# Fitting a minibinder to a pentapeptide repeat protein

The target is a pentapeptide repeat-containing protein from Polyangiales, possibly a single domain of it.

Target sequence: MAMIIIRCEAGDDVHVEASTLDGAKLSGLNLHRALLEGEDLRQADLSGTDLRSAWLDRAVLDGANLAHARLPACNAARASFVGADLSGAFMRSGGFEGADFTRAKLHGADVGRARFAGAVFDGADLQAIDLGEADLRGARADDSTLWPDGFVPQAHGVVVRAAPE

Its binding site is a spread of loops rich in arginine, including R33, R52, R92, R113 and R115. Among them sit aromatic W55 and F90, small residues such as S53, A73 and S93, and acidic E9, E37 and D57.

The starting binder has 83 residues: MKKKISITIDFDKIDERMRRRVFSQLLEQAVENGLDEIVDRVGSNEKKQLKAADLFIEKAKKYGEDNQRKAFEEFIEEIKDIR

Its first helix supplies most of the contacts, while its second meets target R92 and R113. All structures and binding outcomes here are computer predictions, with nothing measured. Each trial edits the current lead, meaning the best design so far.

## Around target R33 and R113

Would you expect Q25R+D40K to help this binder engage the target? No, predicted engagement is about the same. In helix 1, the new arginine still rests against target R33, trading glutamine's hydrogen bond there for a salt bridge to target E9. Repulsion between the two arginines may cancel that gain. In helix 2, lysine lies against target R113 as the aspartate did. The starting design remains the current lead.

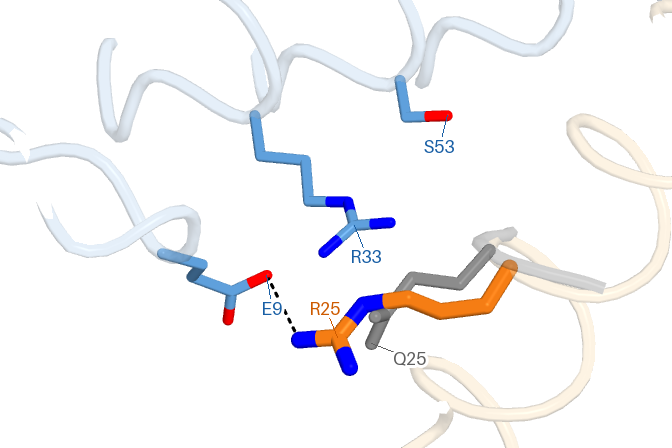
Q25R beside target E9, R33 and S53, with the old side chain in gray, the new one in orange and target residues in blue. These views use one predicted model apiece and draw its polar contacts as dashes; a bond that most other predictions lack is treated as absent in the text.

Does I7V+Q29K gain or lose affinity compared with the current lead? Neither, as predicted affinity is roughly conserved. Binder I7, in a loop, and Q29, in helix 1, only graze target R33, and their replacements make no lasting contact, so there was probably little to lose. Neither edit is kept.

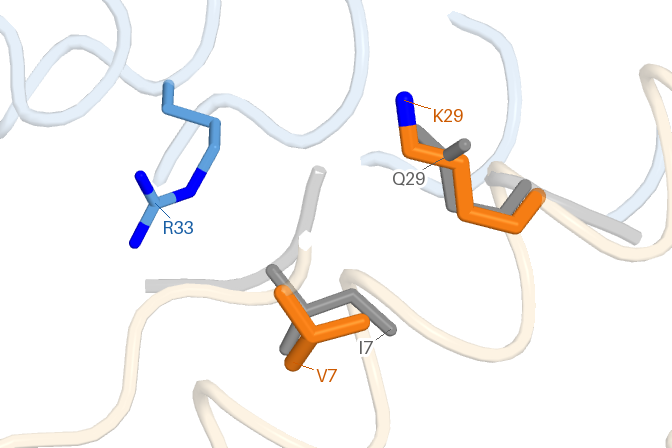
I7V+Q29K with target R33.

Would T8D+D40S bind more weakly than the current lead, or more strongly? Far more strongly, the prediction says. Binder T8 only brushed target E9 and R33 from its loop, whereas aspartate forms a salt bridge with R33. Serine at binder position 40 stays against target R113. Elsewhere, R33 loses its bonds to binder Q25 and E28, while binder S24 gains contact with target W55 and binder S44 hydrogen-bonds to target E97. Giving R33 its own acidic partner is a plausible explanation, though neither edit is tested alone. Both carry forward.

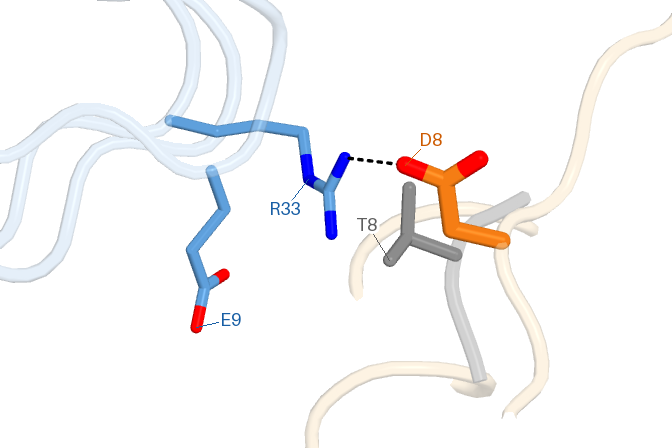
T8D with target E9 and R33.

## Helix 1 and the loop facing target R115

Is S24T+G43A at least as good as the current lead? Yes, and it is predicted to surpass it. In helix 1, threonine preserves serine's hydrogen bond to target N75 and contact with W55, and also reaches S53. In the loop after helix 2, glycine hardly met target R115, but alanine settles against it and makes a backbone hydrogen bond. Each edit adds just a methyl group, which may fill spare room without crowding. Both join the current lead.

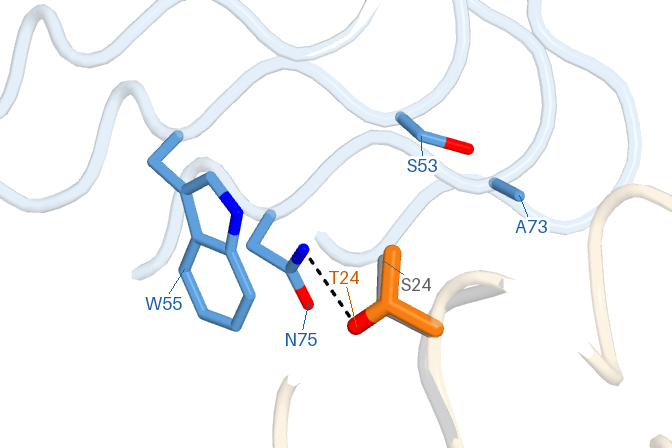
S24T among target S53, W55, A73 and N75.

Does L27F+E37L weaken the interaction? Yes, the predicted loss is large. Binder L27 sat against target A73 and S93, and binder E37 formed a salt bridge with target R113. The variant cannot be placed reliably, so its contacts are unknown. Phenylalanine may be too bulky for leucine's spot, but the pair leaves the cause open. Both edits are dropped.

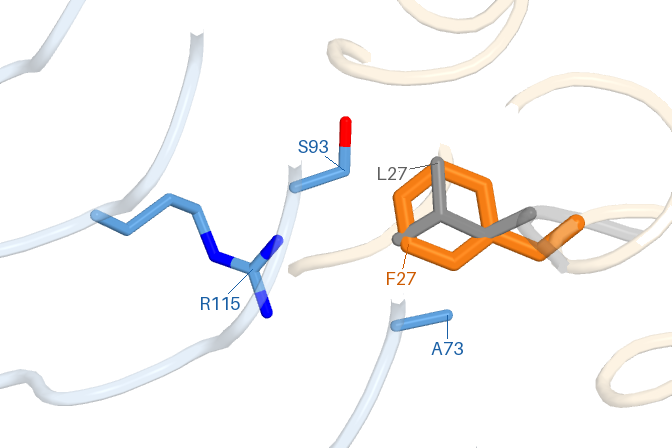
L27F with target A73, S93 and R115.

Is T24F+Q25Y harmful or helpful to the complex? It is predicted to be very harmful. Phenylalanine touches target W55 and N75 but lacks threonine's hydroxyl for bonding to N75. Tyrosine gives up most of glutamine's contact with target R33, and binder D8 loses its salt bridge there too. The large rings seem to disrupt a close polar fit, and the current lead stands.

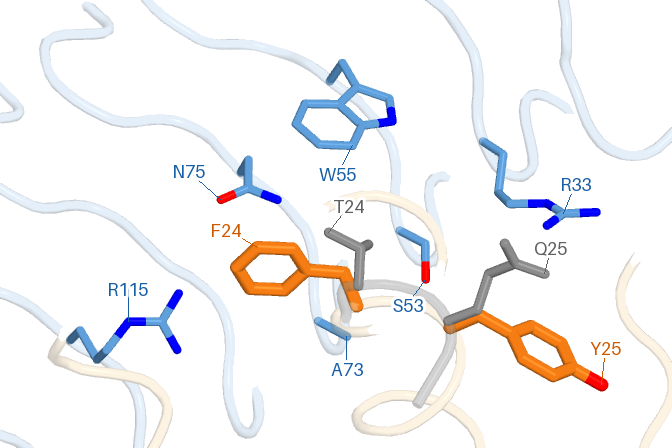
T24F+Q25Y with target R33, S53, W55 and N75.

Would you expect E28D+A43L to help the binder engage? No, it is expected to hinder engagement severely. Binder E28, in helix 1, hydrogen-bonded to target H32 and S53 and paired with R52, while binder A43 held target R115. No dependable arrangement emerges for the variant, which is set aside. Aspartate keeps the charge but may be too short for those partners, and leucine's bulk could add to the cost.

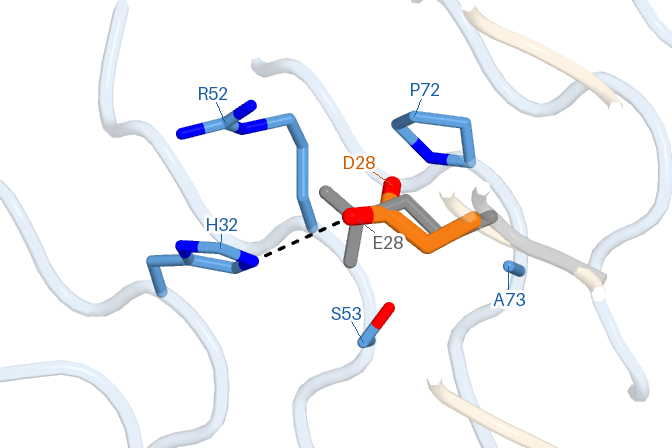
E28D with target H32, R52, S53, P72 and A73.

Does E32Q+A43L gain or lose affinity? It loses predicted affinity. Neutral glutamine in helix 1 gives up glutamate's salt bridge to target R52. Leucine still touches target R115, but without alanine's backbone hydrogen bond. Either missing bond could account for the decline, and neither edit is kept.

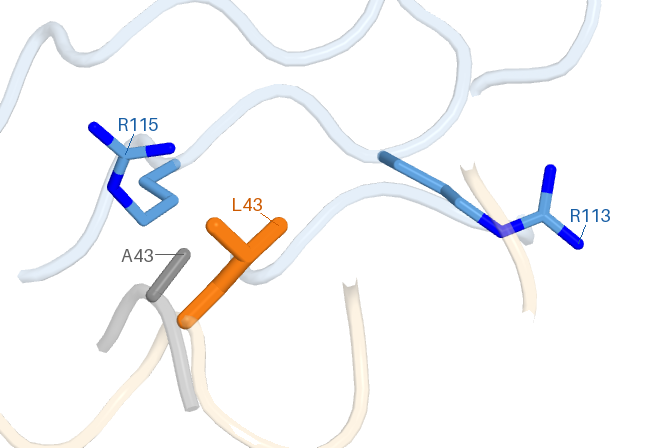
A43L with target R113 and R115.

## Charged contacts across helices 1 and 2

Would R21W+D36Q bind more weakly or more strongly? Much more weakly, by prediction. Binder R21, in helix 1, formed a salt bridge with target E9. Binder D36, in helix 2, bridged target R92 and R113 and hydrogen-bonded to S93. Both edits remove a complementary charge, which may explain why the model finds no convincing placement. The current lead is unchanged.

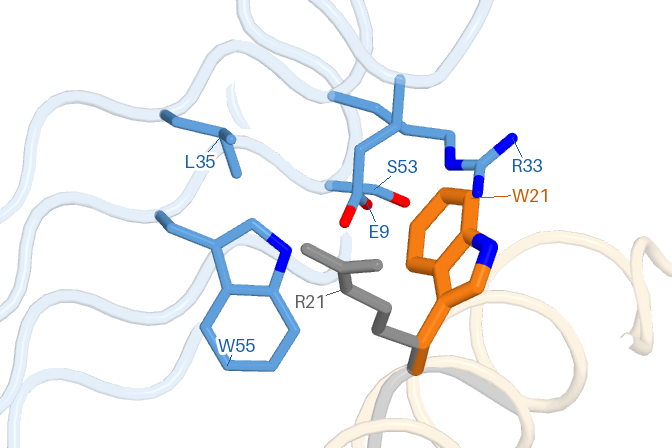
R21W laid onto the earlier design's pose, with target E9, R33, L35, S53 and W55.

Does R21W+T24H clear the bar set by the current lead? No, it is predicted to fall far short and is discarded. Tryptophan again removes the charge facing target E9, while histidine puts a ring where threonine fitted among target S53, W55 and N75. The new contacts are too uncertain to read, but lost attraction and crowding are both plausible.

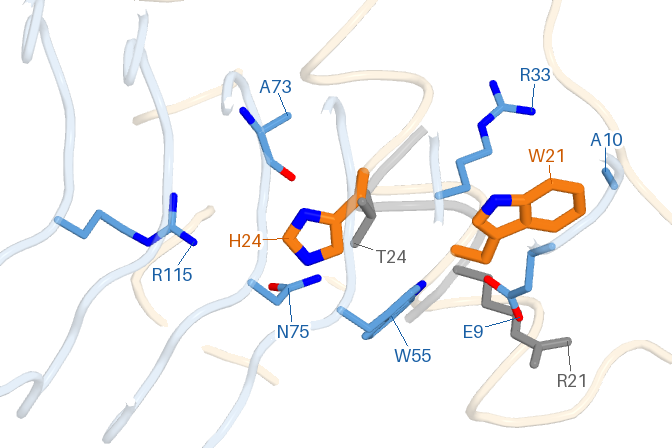
R21W+T24H with target E9, R33, W55 and N75.

Does S40Q+A43E weaken the interaction? Yes, the modelled interaction is much weaker. Glutamine keeps serine's contact with target R113 and adds a hydrogen bond. Glutamate forms a salt bridge with target R115, replacing alanine's close contact and backbone bond. These exchanges look reasonable, and the contacts do not explain so large a drop. Neither edit carries forward.

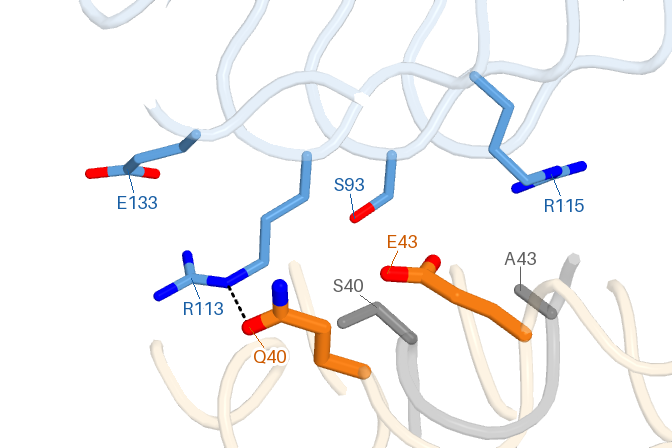
S40Q+A43E with target S93, R113, R115 and E133.

Is L27F+D36N harmful or helpful? The computed effect is very harmful, with no trustworthy bound structure. Asparagine resembles aspartate in shape but lacks its charge for target R92 and R113. Phenylalanine again enlarges the side chain facing target A73 and S93. Either could be responsible, and the current lead stays.

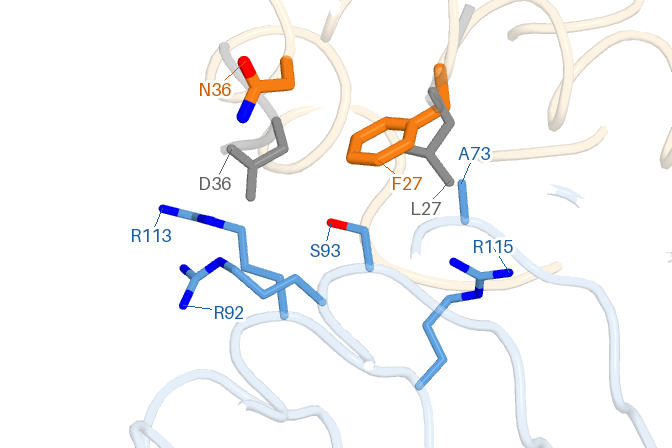
L27F+D36N with target A73, R92, S93, R113 and R115.

Would you expect R21K+E28R to aid engagement? No, predicted engagement is far poorer, and the pair is dropped. Lysine retains a positive charge for target E9, though with less reach. Arginine reverses the charge that paired with target R52, beside H32 and S53. Repulsion is a natural suspect, but the variant's position is too uncertain to confirm it.

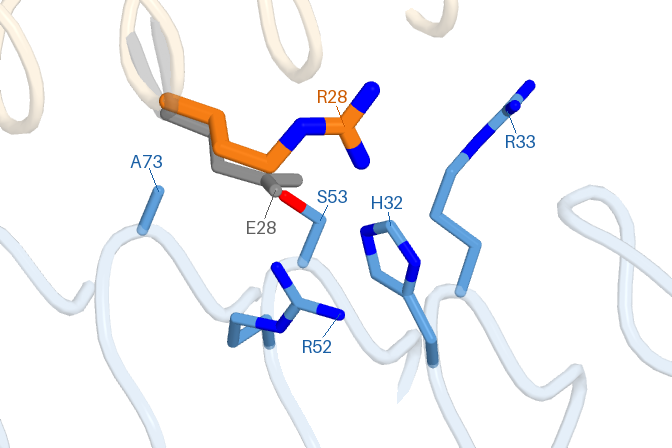
E28R laid onto the earlier design's pose, with target H32, R33, R52, S53 and A73.

## Along the target's arginines

Does Q25R+A43F gain or lose affinity? It is predicted to lose affinity and is not kept. Arginine touches target R33 as glutamine did, but brings like charges together, this time without a bridge to target E9. Phenylalanine loses alanine's hold on target R115, and binder E37 loses its salt bridge to target R113. Since Q25R was tolerated in an earlier pair, the loop edit may matter more, although the background differs.

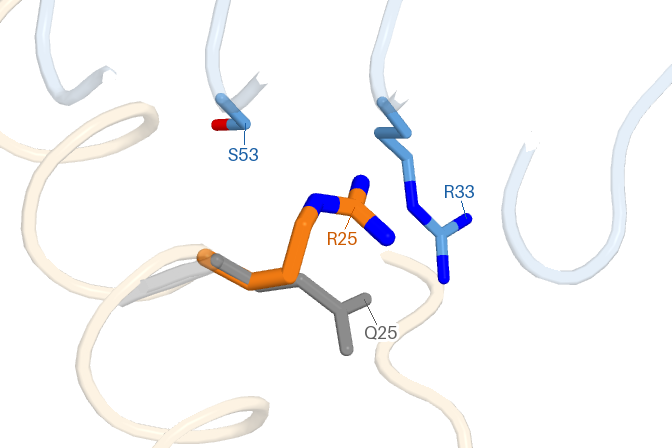
Q25R with target R33 and S53.

Would E28D+D36E bind more weakly or more strongly? Far more weakly, according to the model, so the current lead holds. Both charges survive, but the side chain serving target H32, R52 and S53 shortens, while the one serving target R92, S93 and R113 lengthens. No reliable complex is available to inspect, yet the result suggests that reach matters at one or both positions.

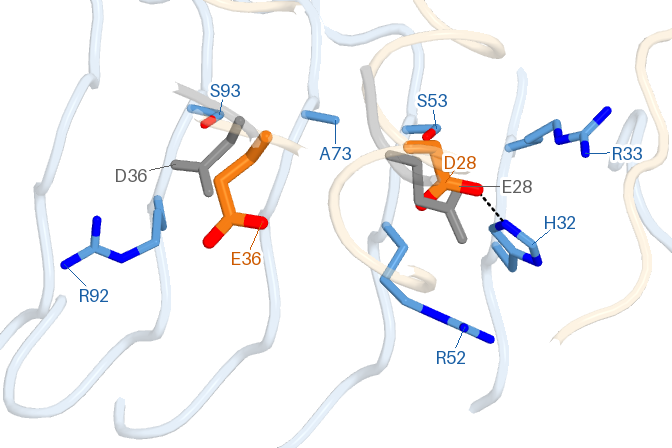
E28D+D36E with target H32, R52, S53, R92 and S93.

Is E37A+D81N at least as good as the current lead? Yes, its predicted binding is better. Alanine at binder position 37 stays against target R113 while giving up glutamate's salt bridge. Binder position 81, in helix 4, has no stable target contact before or after. The contacts do not explain the gain, but they suggest that this salt bridge is dispensable. Both edits are kept.

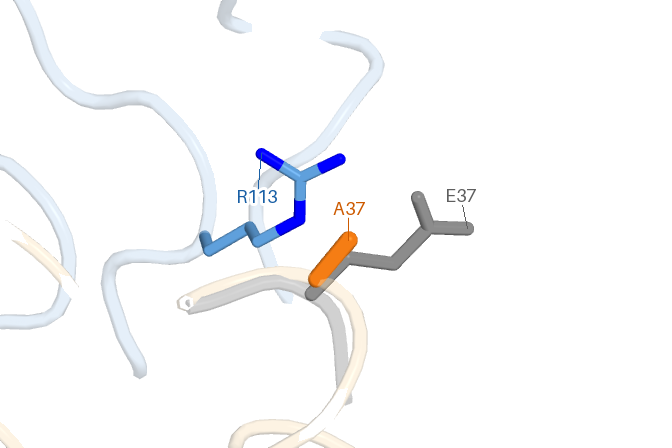
Binder E37A with target R113.

## The whole interface

The best design carries T8D+S24T+E37A+D40S+G43A+D81N. It is predicted to bind far better than the start, with a confidently modelled interface.

Final sequence: MKKKISIDIDFDKIDERMRRRVFTQLLEQAVENGLDAIVSRVASNEKKQLKAADLFIEKAKKYGEDNQRKAFEEFIEEIKNIR

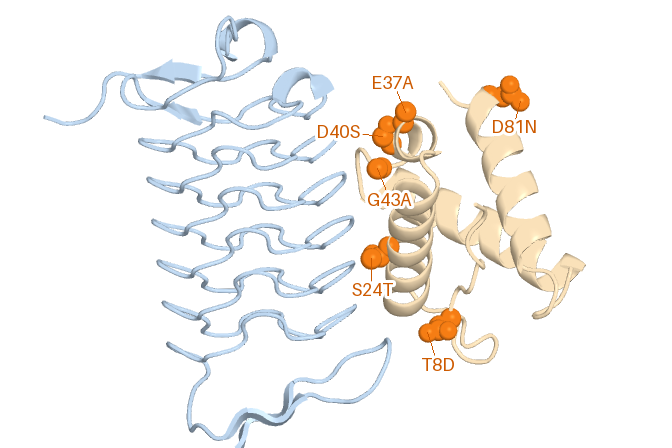
The final complex, with the target in pale blue, the binder in pale orange and side chains that differ from the start as orange spheres.

The predictions favor well-placed acids facing the target's arginines: binder D8 for R33, E28 and E32 for R52, and D36 for R92 and R113. The charges run the other way where binder R17, R20 and R21 meet target E37, D57 and E9, respectively. Binder L27 supplies a medium-sized hydrophobic side chain for target A73 and S93, as binder V31 does for target F90.

Elsewhere on the binder, they favor compact residues: threonine at 24 with its hydroxyl for target N75, alanine at 37, serine at 40, and alanine at 43 with its backbone bond to target R115.

Because the edits came in pairs, individual preferences remain inferences. Still, the predictions argue against aromatic rings at binder positions 21, 24, 25 and 27, larger residues at 43, and changes of charge or length at 28 and 36. On this surface, a snug fit appears to count for more than an extra salt bridge.